The target is a transcriptional regulator from Lactobacillus.

Target sequence: MFSQNDWTKNRDALRIFGNAMKYFDKSVRRTLMQSVLRTYKNINNFSDREIIRIATICVNYLFNIDDKHDFQDKEVEQIFLLLKSLEPIPAFLMYKLLGKFYLAVSKGQKEDAEEIKNVLRMTGYTEVAQRLEI

Starting minibinder: DDFYFFFFDEFVLLEMAERYIKTLSSKYGKKLKKLVDKLRKLKKSGDPDDEEEIKKLIKAIVQFLFFILVKKDDDD

Co-folded model of the target and the binder:
Amino acid sequence: MFSQNDWTKNRDALRIFGNAMKYFDKSVRRTLMQSVLRTYKNINNFSDREIIRIATICVNYLFNIDDKHDFQDKEVEQIFLLLKSLEPIPAFLMYKLLGKFYLAVSKGQKEDAEEIKNVLRMTGYTEVAQRLEI
Amino acid sequence: DDFYFFFFDEFVLLEMAERYIKTLSSKYGKKLKKLVDKLRKLKKSGDPDDEEEIKKLIKAIVQFLFFILVKKDDDD
Repeated sequence: MFSQNDWTKNRDALRIFGNAMKYFDKSVRRTLMQSVLRTYKNINNFSDREIIRIATICVNYLFNIDDKHDFQDKEVEQIFLLLKSLEPIPAFLMYKLLGKFYLAVSKGQKEDAEEIKNVLRMTGYTEVAQRLEI
Repeated sequence: DDFYFFFFDEFVLLEMAERYIKTLSSKYGKKLKKLVDKLRKLKKSGDPDDEEEIKKLIKAIVQFLFFILVKKDDDD
């Protein structure tokens, strides 16, 4: 039976998790991310603003992976699929691009990952590119 | 919307905490206020030896505020 007061529908709770997830232990962070992915499984049924919120959380989760073996987690696979599934409109471009970057990192495809960083540099997103580690 | 790539914003955290200090029950509001007040005292003193305690306080505020928000939805 699903709770109608699920925290994943609370904007402030999502904001804290998305922006401050590094302050949760890895296992707790993974469990919280599972809840987000469950609520937003059919991401394209949501408004563009909601999609951007969840995509940002997804990208931040990938950014906070500190053990490369964790890229094989089920949650990470679900994140890659979610980001790939986003409609190819300008509002979603950055999230889809960063999803491809982390997918390349997860596969050890250093040339593909570096190419994406170069696209970011070429288009003026140098600070974003600087924060990405291969 | 206040979501940012790769960036934790302590100002946003404290703004949210202060809003909830004013609206929560006295028990949770008092505990949150104690954590926030202690953090502000340590940051005001500026002692570099306090850096680890500051990180612990930020972690405690984040975790406490998050669990308050989850529990408040259940209570409402």

Nothing here is measured in the lab: every structure and every effect on binding is a model's prediction.

## Candidate 1: positions 4 and 7

Putting histidine in place of the binder's Tyr4 and leucine in place of Phe7 leaves predicted binding unchanged. Position 4 hydrogen-bonds to target Asn19 and Asn60 through its backbone, which histidine also supplies. Leu7 rests more steadily on target Arg131, to no evident benefit. The template, the best design so far and the base for each candidate, remains the starting sequence.

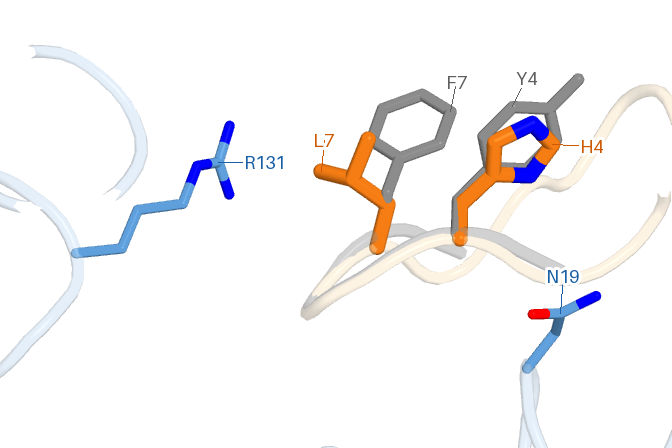
Histidine in place of Tyr4 and leucine in place of Phe7, with old side chains gray, new ones orange, and target Asn19 and Arg131 blue. Dashes in these pictures mark polar contacts in a single prediction; only those that persist from model to model count as bonds in the text.

## Candidate 2: positions 19 and 74

Per the model, tyrosine in place of Arg19 with glutamate in place of Asp74 probably does not alter affinity. Neither newcomer holds a contact. Binder Arg19 bridges to target Asp12 but also sits near the positive target Arg15, so removing it may cancel an attraction and a repulsion together. The template stays.

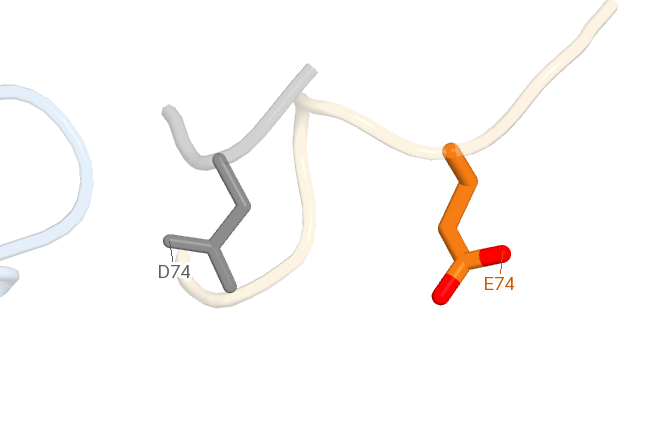
Glutamate in place of Asp74, with the old binder overlaid on the new pose and no target residue close enough to draw.

## Candidate 3: positions 6 and 65

Here the swaps are tryptophan in place of both Phe6 and Leu65, and the result is a looser predicted binder than the template. Trp6 additionally reaches target Leu98 and Val128, and Trp65 still meets target Ile16. But the binder's first helix gives up contacts with target Asp12 and Ile16, perhaps displaced by the extra bulk.

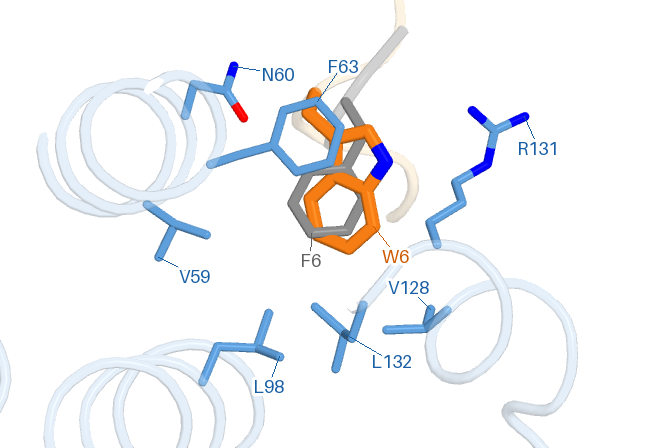
Tryptophan in place of Phe6, among target Val59, Phe63, Leu98, Val128 and Leu132.

## Candidate 4: positions 3 and 19

Given tryptophan in place of Phe3 and histidine in place of Arg19, the binder is expected to bind no differently. Trp3 covers the same patch, including target Leu14, Thr56 and Ile57, which suggests room for a larger ring. The salt bridge to target Asp12 again goes without a net cost. Neither swap is kept.

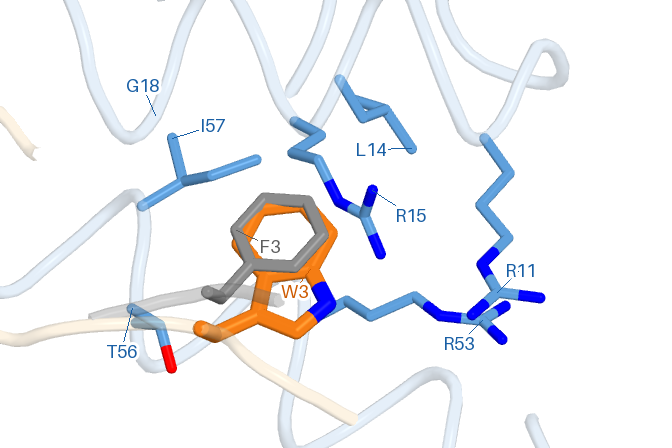
Tryptophan in place of Phe3, beside target Leu14, Arg15, Arg53, Thr56 and Ile57.

## Candidate 5: positions 1 and 4

Engineered into the template, asparagine in place of Asp1 and isoleucine in place of Tyr4 preserve modelled binding. The salt bridge to target Arg53 and position 4's backbone hydrogen bonds disappear. Binder Phe3 shifts toward target Met94 and Tyr95, which may compensate. The template is unchanged.

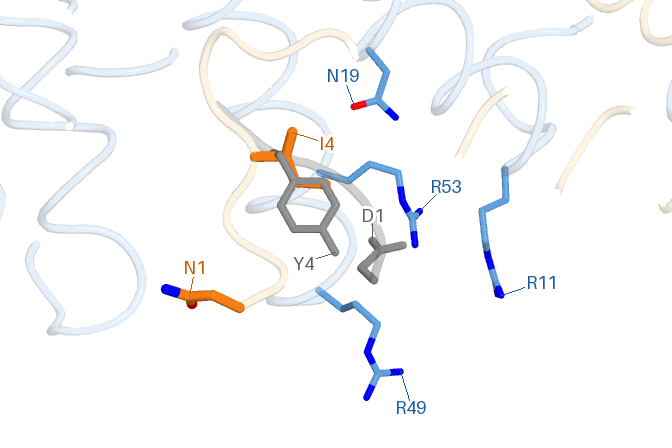
Isoleucine in place of Tyr4 and asparagine in place of Asp1, with target Arg11, Asn19, Arg49 and Arg53.

## Candidate 6: positions 3 and 66

Here is the call for valine in place of Phe3 and tyrosine in place of Phe66: predicted binding is down. The short Val3 no longer reaches target Leu14 or Arg53. On the binder's third helix, Tyr66 loses target Trp7, Ala13 and Ile16, possibly because a hydroxyl suits that oily patch poorly. Either swap could be responsible, and both are dropped.

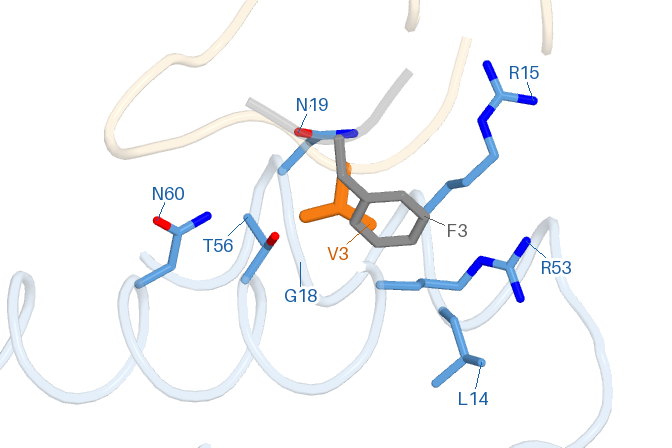
Valine in place of Phe3, near target Leu14, Arg15, Gly18, Arg53 and Thr56.

## Candidate 7: positions 1 and 59

Serine in place of Asp1, with leucine in place of Lys59, weakens computed binding. Neutral side chains cannot keep the salt bridges to target Arg53 and Asp25, respectively. Since candidate 5 tolerates losing Asp1, Lys59 looks like the costlier loss. The template keeps both charges.

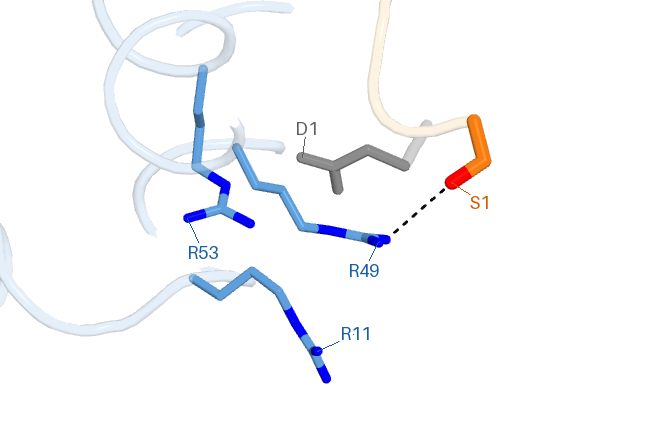
Serine in place of Asp1, near target Arg11, Arg49 and Arg53.

## Candidate 8: positions 16 and 63

According to the model, isoleucine in place of Met16 with asparagine in place of Gln63 probably boosts affinity. Both keep their partners: target Asp12, Arg15 and Ile16 for the first, Tyr23 and Phe24 for the second. Elsewhere, binder Phe8, Asp9 and Val12 engage target Asn19, while binder Asp1 and Phe3 shed contacts. Shorter, less flexible side chains may seat the helices better, though neither swap is tested alone. This becomes the template.

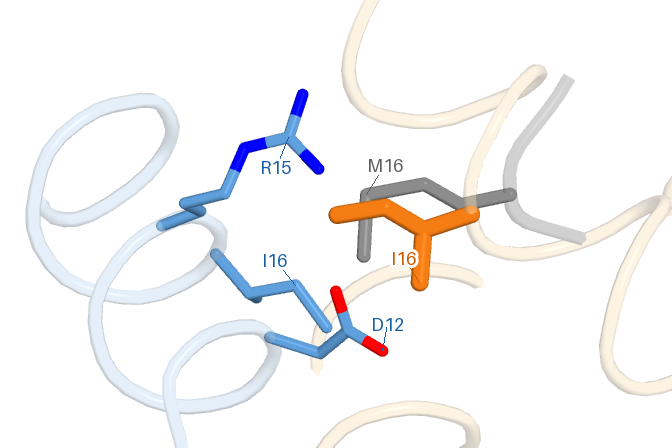
Isoleucine in place of binder Met16, against target Asp12, Arg15 and Ile16.

## Candidate 9: position 4

Next comes asparagine in place of Tyr4, and the result is a tighter predicted binder than the template. Tyr4 has by now lost its hold on the target, whereas Asn4 restores a backbone hydrogen bond to target Asn60. Binder Asp2 also gains a salt bridge with target Arg11. Asparagine may help by letting the loop adopt a more suitable shape. The swap carries forward.

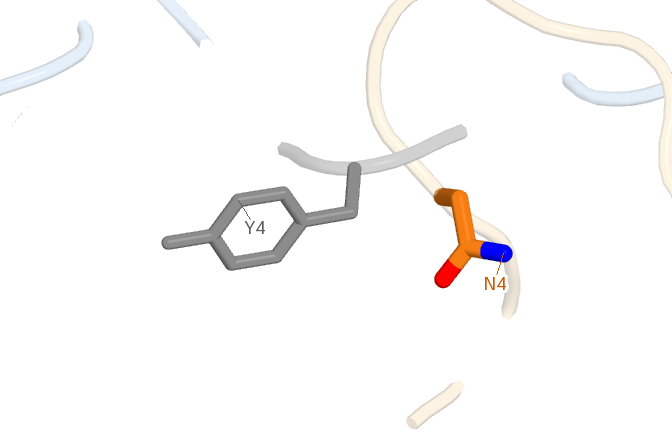
Asparagine in place of Tyr4, with the old binder overlaid on the new pose and no target residue close enough to draw.

## Candidate 10: position 63

If the binder gets serine in place of Asn63, it is expected to bind worse. Asn63 hydrogen-bonds to the backbone of target Tyr23 and leans on target Phe24. Serine does neither, presumably because it is too short, so Asn63 stays.

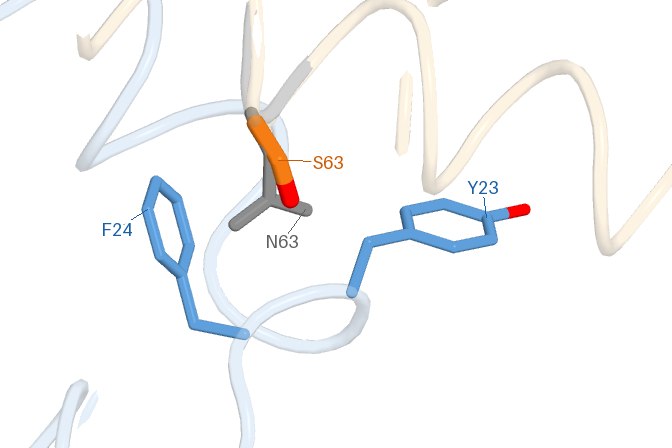
Serine in place of Asn63, facing target Tyr23 and Phe24.

## Candidate 11: positions 6 and 70

Built into the template, histidine in place of Phe6 and threonine in place of Val70 loosen predicted binding. His6 finds a hydrogen bond to target Tyr102 but lets go of target Val128 and Arg131, while Thr70 stays against target Trp7. The new bond may not repay the cost of putting a polar ring in a hydrophobic pocket. The pair is set aside.

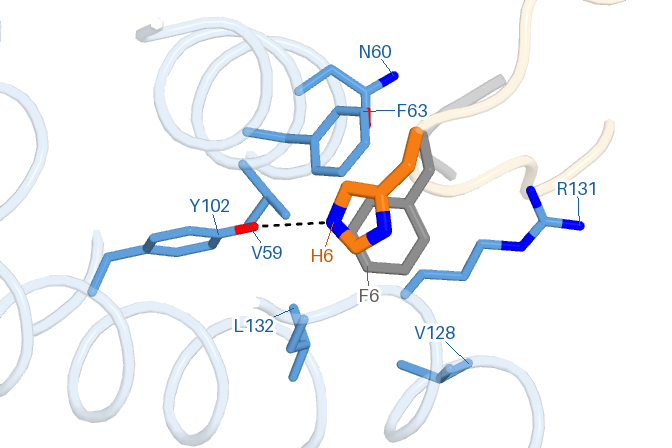
Histidine in place of Phe6, with target Phe63, Tyr102, Val128, Arg131 and Leu132.

## Candidate 12: positions 55 and 69

For glutamate in place of Lys55 and isoleucine in place of Leu69, the call is that computed binding is up. Lys55 only grazes target Tyr23, but Glu55 lies against it and forms a hydrogen bond. Ile69 keeps target Asp12 and loses target Ala13. The new bond is the likelier explanation, though the swaps are not separated. Both join the template.

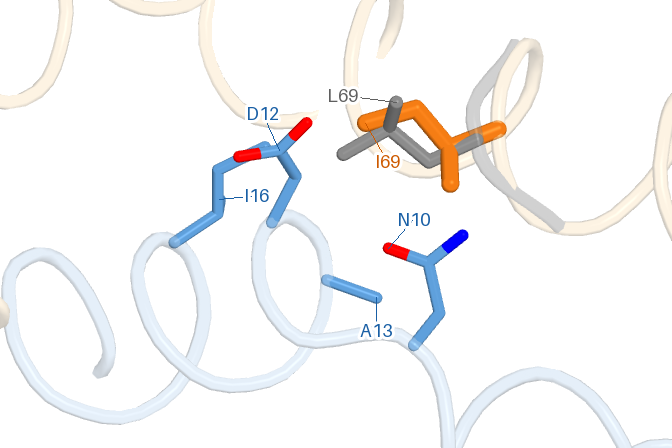
Isoleucine in place of Leu69, beside target Asn10, Asp12, Ala13 and Ile16.

## Candidate 13: positions 6 and 7

Leucine in place of Phe6, with glutamine in place of Phe7, leaves modelled binding about where it is. Leu6 retains target Phe63 and Leu132 but falls short of Leu98 and Val128. Gln7 adds a hydrogen bond to target Arg131, which may offset the lost packing. The template stands.

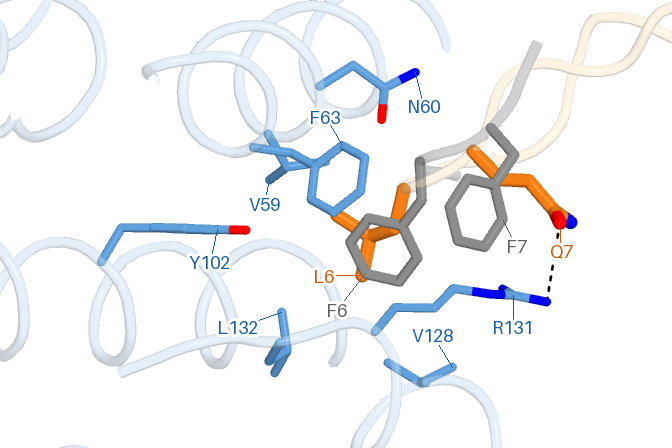
Leucine in place of Phe6 and glutamine in place of Phe7, with target Phe63, Val128, Arg131 and Leu132.

## Candidate 14: positions 8 and 15

Per the model, leucine in place of Phe8 with histidine in place of Glu15 probably lowers affinity, and by a large margin. His15 drops the salt bridge to target Arg15. Leu8 keeps target Ala20 and Tyr23 and gains a backbone hydrogen bond with target Asn19, but binder Asp9 and Val12 both lose that residue. Either disruption could contribute, and neither swap is kept.

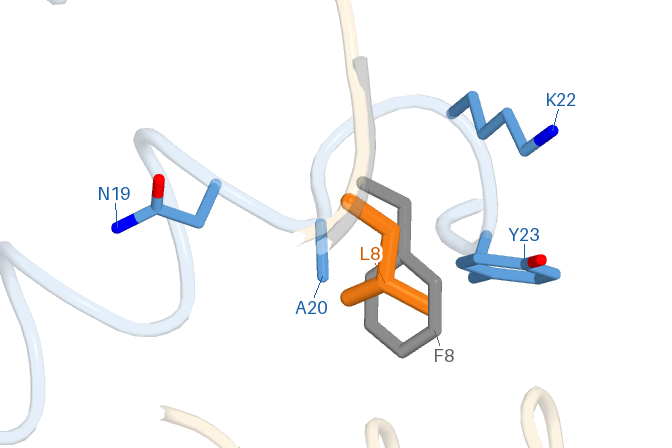
Leucine in place of Phe8, near target Asn19, Ala20, Lys22 and Tyr23.

## Candidate 15: positions 5, 7 and 26

This candidate has leucine in place of Phe5, aspartate in place of Phe7 and asparagine in place of Ser26, and it is a tighter predicted binder than the template. Asp7 turns simple packing against target Arg131 into a salt bridge, a plausible source of the gain. Leu5 keeps target Thr56, Val59, Tyr95 and Leu98, giving up Met94. Position 26 has no lasting contact either way. All three carry forward.

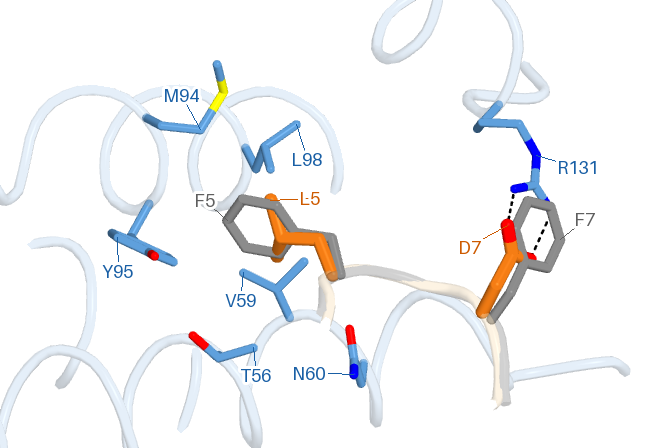
Leucine in place of Phe5 and aspartate in place of Phe7, with target Thr56, Val59, Tyr95, Leu98 and Arg131.

## Candidate 16: position 74

Given proline in place of Asp74, the binder is expected to bind much the same. Proline removes a negative charge near target Asp6, but binder Asp73 loses its hydrogen bond to target Asn10. The effects may cancel, and the template keeps Asp74.

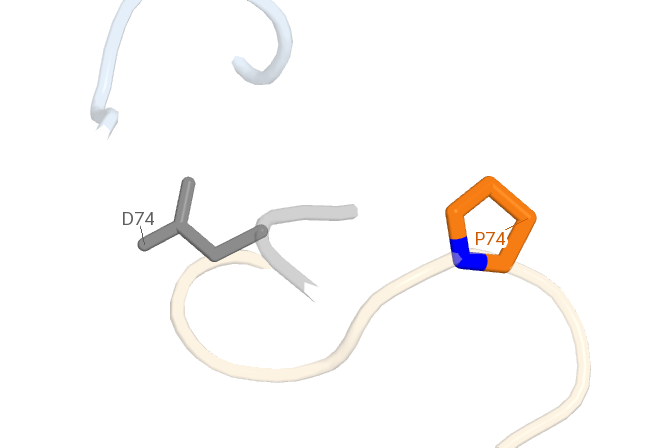
Proline in place of Asp74, with the old binder overlaid on the new pose and no target residue close enough to draw.

## Candidate 17: positions 6 and 7

Introduced into the template, lysine in place of Phe6 and tryptophan in place of Asp7 loosen computed binding. Lys6 abandons the hydrophobic pocket and merely brushes target Asn60, probably because a charge is costly to bury. Trp7 rests on target Phe63 and Arg131 but forfeits the salt bridge. Both swaps are discarded.

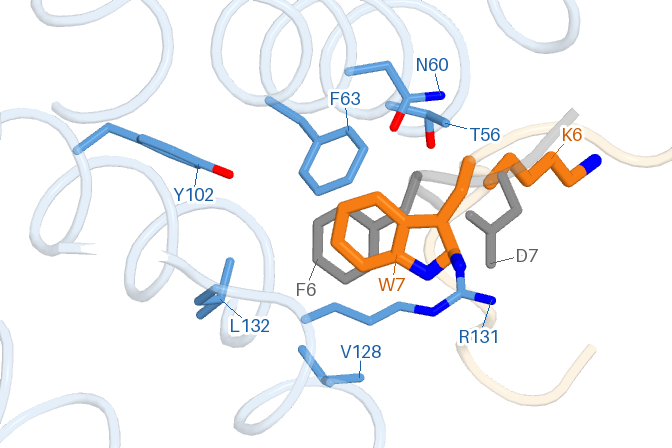
Lysine in place of Phe6 and tryptophan in place of Asp7, with target Asn60, Phe63, Arg131 and Leu132.

## Candidate 18: positions 67 and 70

Here is the call for tyrosine in place of Phe67 and glutamate in place of Val70: predicted binding is flat. Neither ring at position 67 engages the target. Glu70 loses most of valine's contact with target Phe2 and Trp7, hinting that this contact adds little. The template is retained.

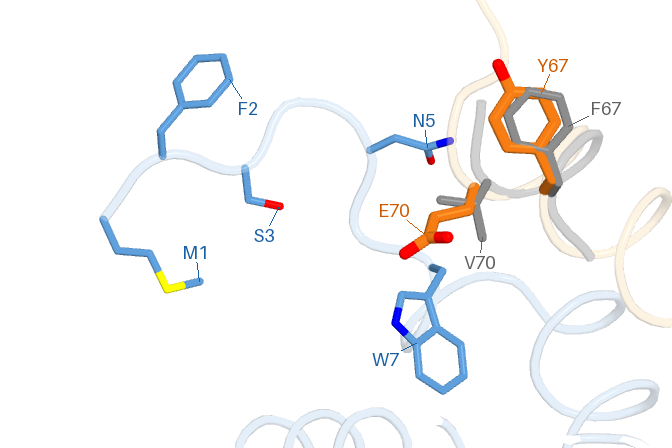
Glutamate in place of Val70 and tyrosine in place of Phe67, with target Met1, Phe2, Ser3, Asn5 and Trp7.

## Candidate 19: positions 3, 15 and 66

Leucine in place of Phe3, asparagine in place of Glu15 and isoleucine in place of Phe66 together weaken predicted binding. Leu3 loses target Arg53, and Asn15 cannot form the salt bridge to target Arg15. Ile66 holds only target Ala13 and Ile16, where the ring also spans Phe2, Trp7, Phe24 and Leu32. Any of these losses could matter, and none of the swaps is kept.

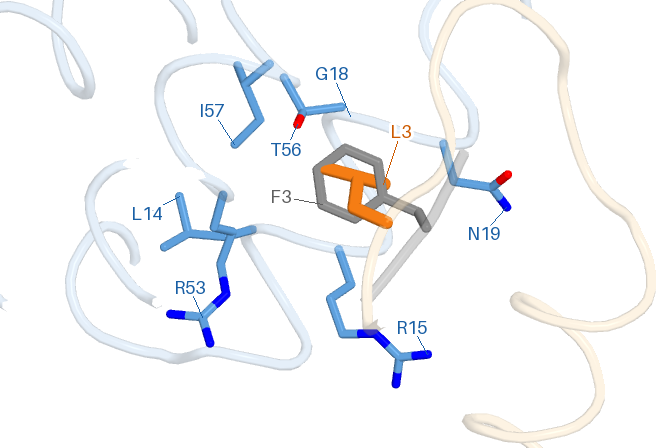
Leucine in place of Phe3, beside target Arg15, Gly18, Asn19, Arg53, Thr56 and Ile57.

## What this target wants

The best design overall is candidate 15: DDFNLFDFDEFVLLEIAERYIKTLSNKYGKKLKKLVDKLRKLKKSGDPDDEEEIEKLIKAIVNFLFFIIVKKDDDD

It is predicted to bind far better than the starting design, and carries Asn4, Leu5, Asp7, Ile16, Asn26, Glu55, Asn63 and Ile69.

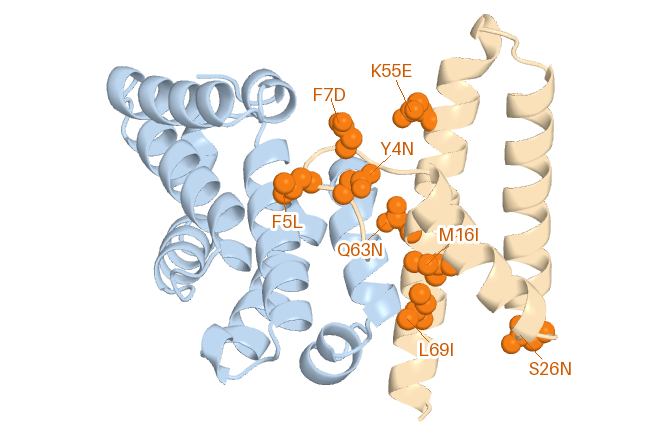
The final complex, with the target pale blue, the binder pale orange and side chains that differ from the start as orange spheres.

The predictions favor hydrophobic anchors in the binder's opening loop and third helix. Phe3 lies on target Thr56 and Ile57, Phe6 fills the pocket around target Phe63 and Leu132, Phe8 covers target Ala20 and Tyr23, and Phe66 spans target Trp7, Phe24 and Leu32. Tryptophan at 3 and leucine at 5 or 6 appear tolerated, though all these positions are only changed alongside others.

Around the anchors, the predictions favor well-matched polar groups. The clearest evidence is for Asn4, whose backbone bonds to target Asn60, and Asn63, which reaches the backbone of target Tyr23. Combined swaps point to acidic residues at 7 and 15 facing target Arg131 and Arg15, lysine at 59 facing target Asp25, glutamate at 55 beside target Tyr23, and isoleucine at 16. Binder positions 19, 67 and 74 seem forgiving.

The predictions disfavor serine at 63. They also go against combinations that put a polar or charged residue at 6, add tryptophans at both 6 and 65, replace the rings at 3, 8 or 66 with smaller side chains, or remove the charges at 15 or 59.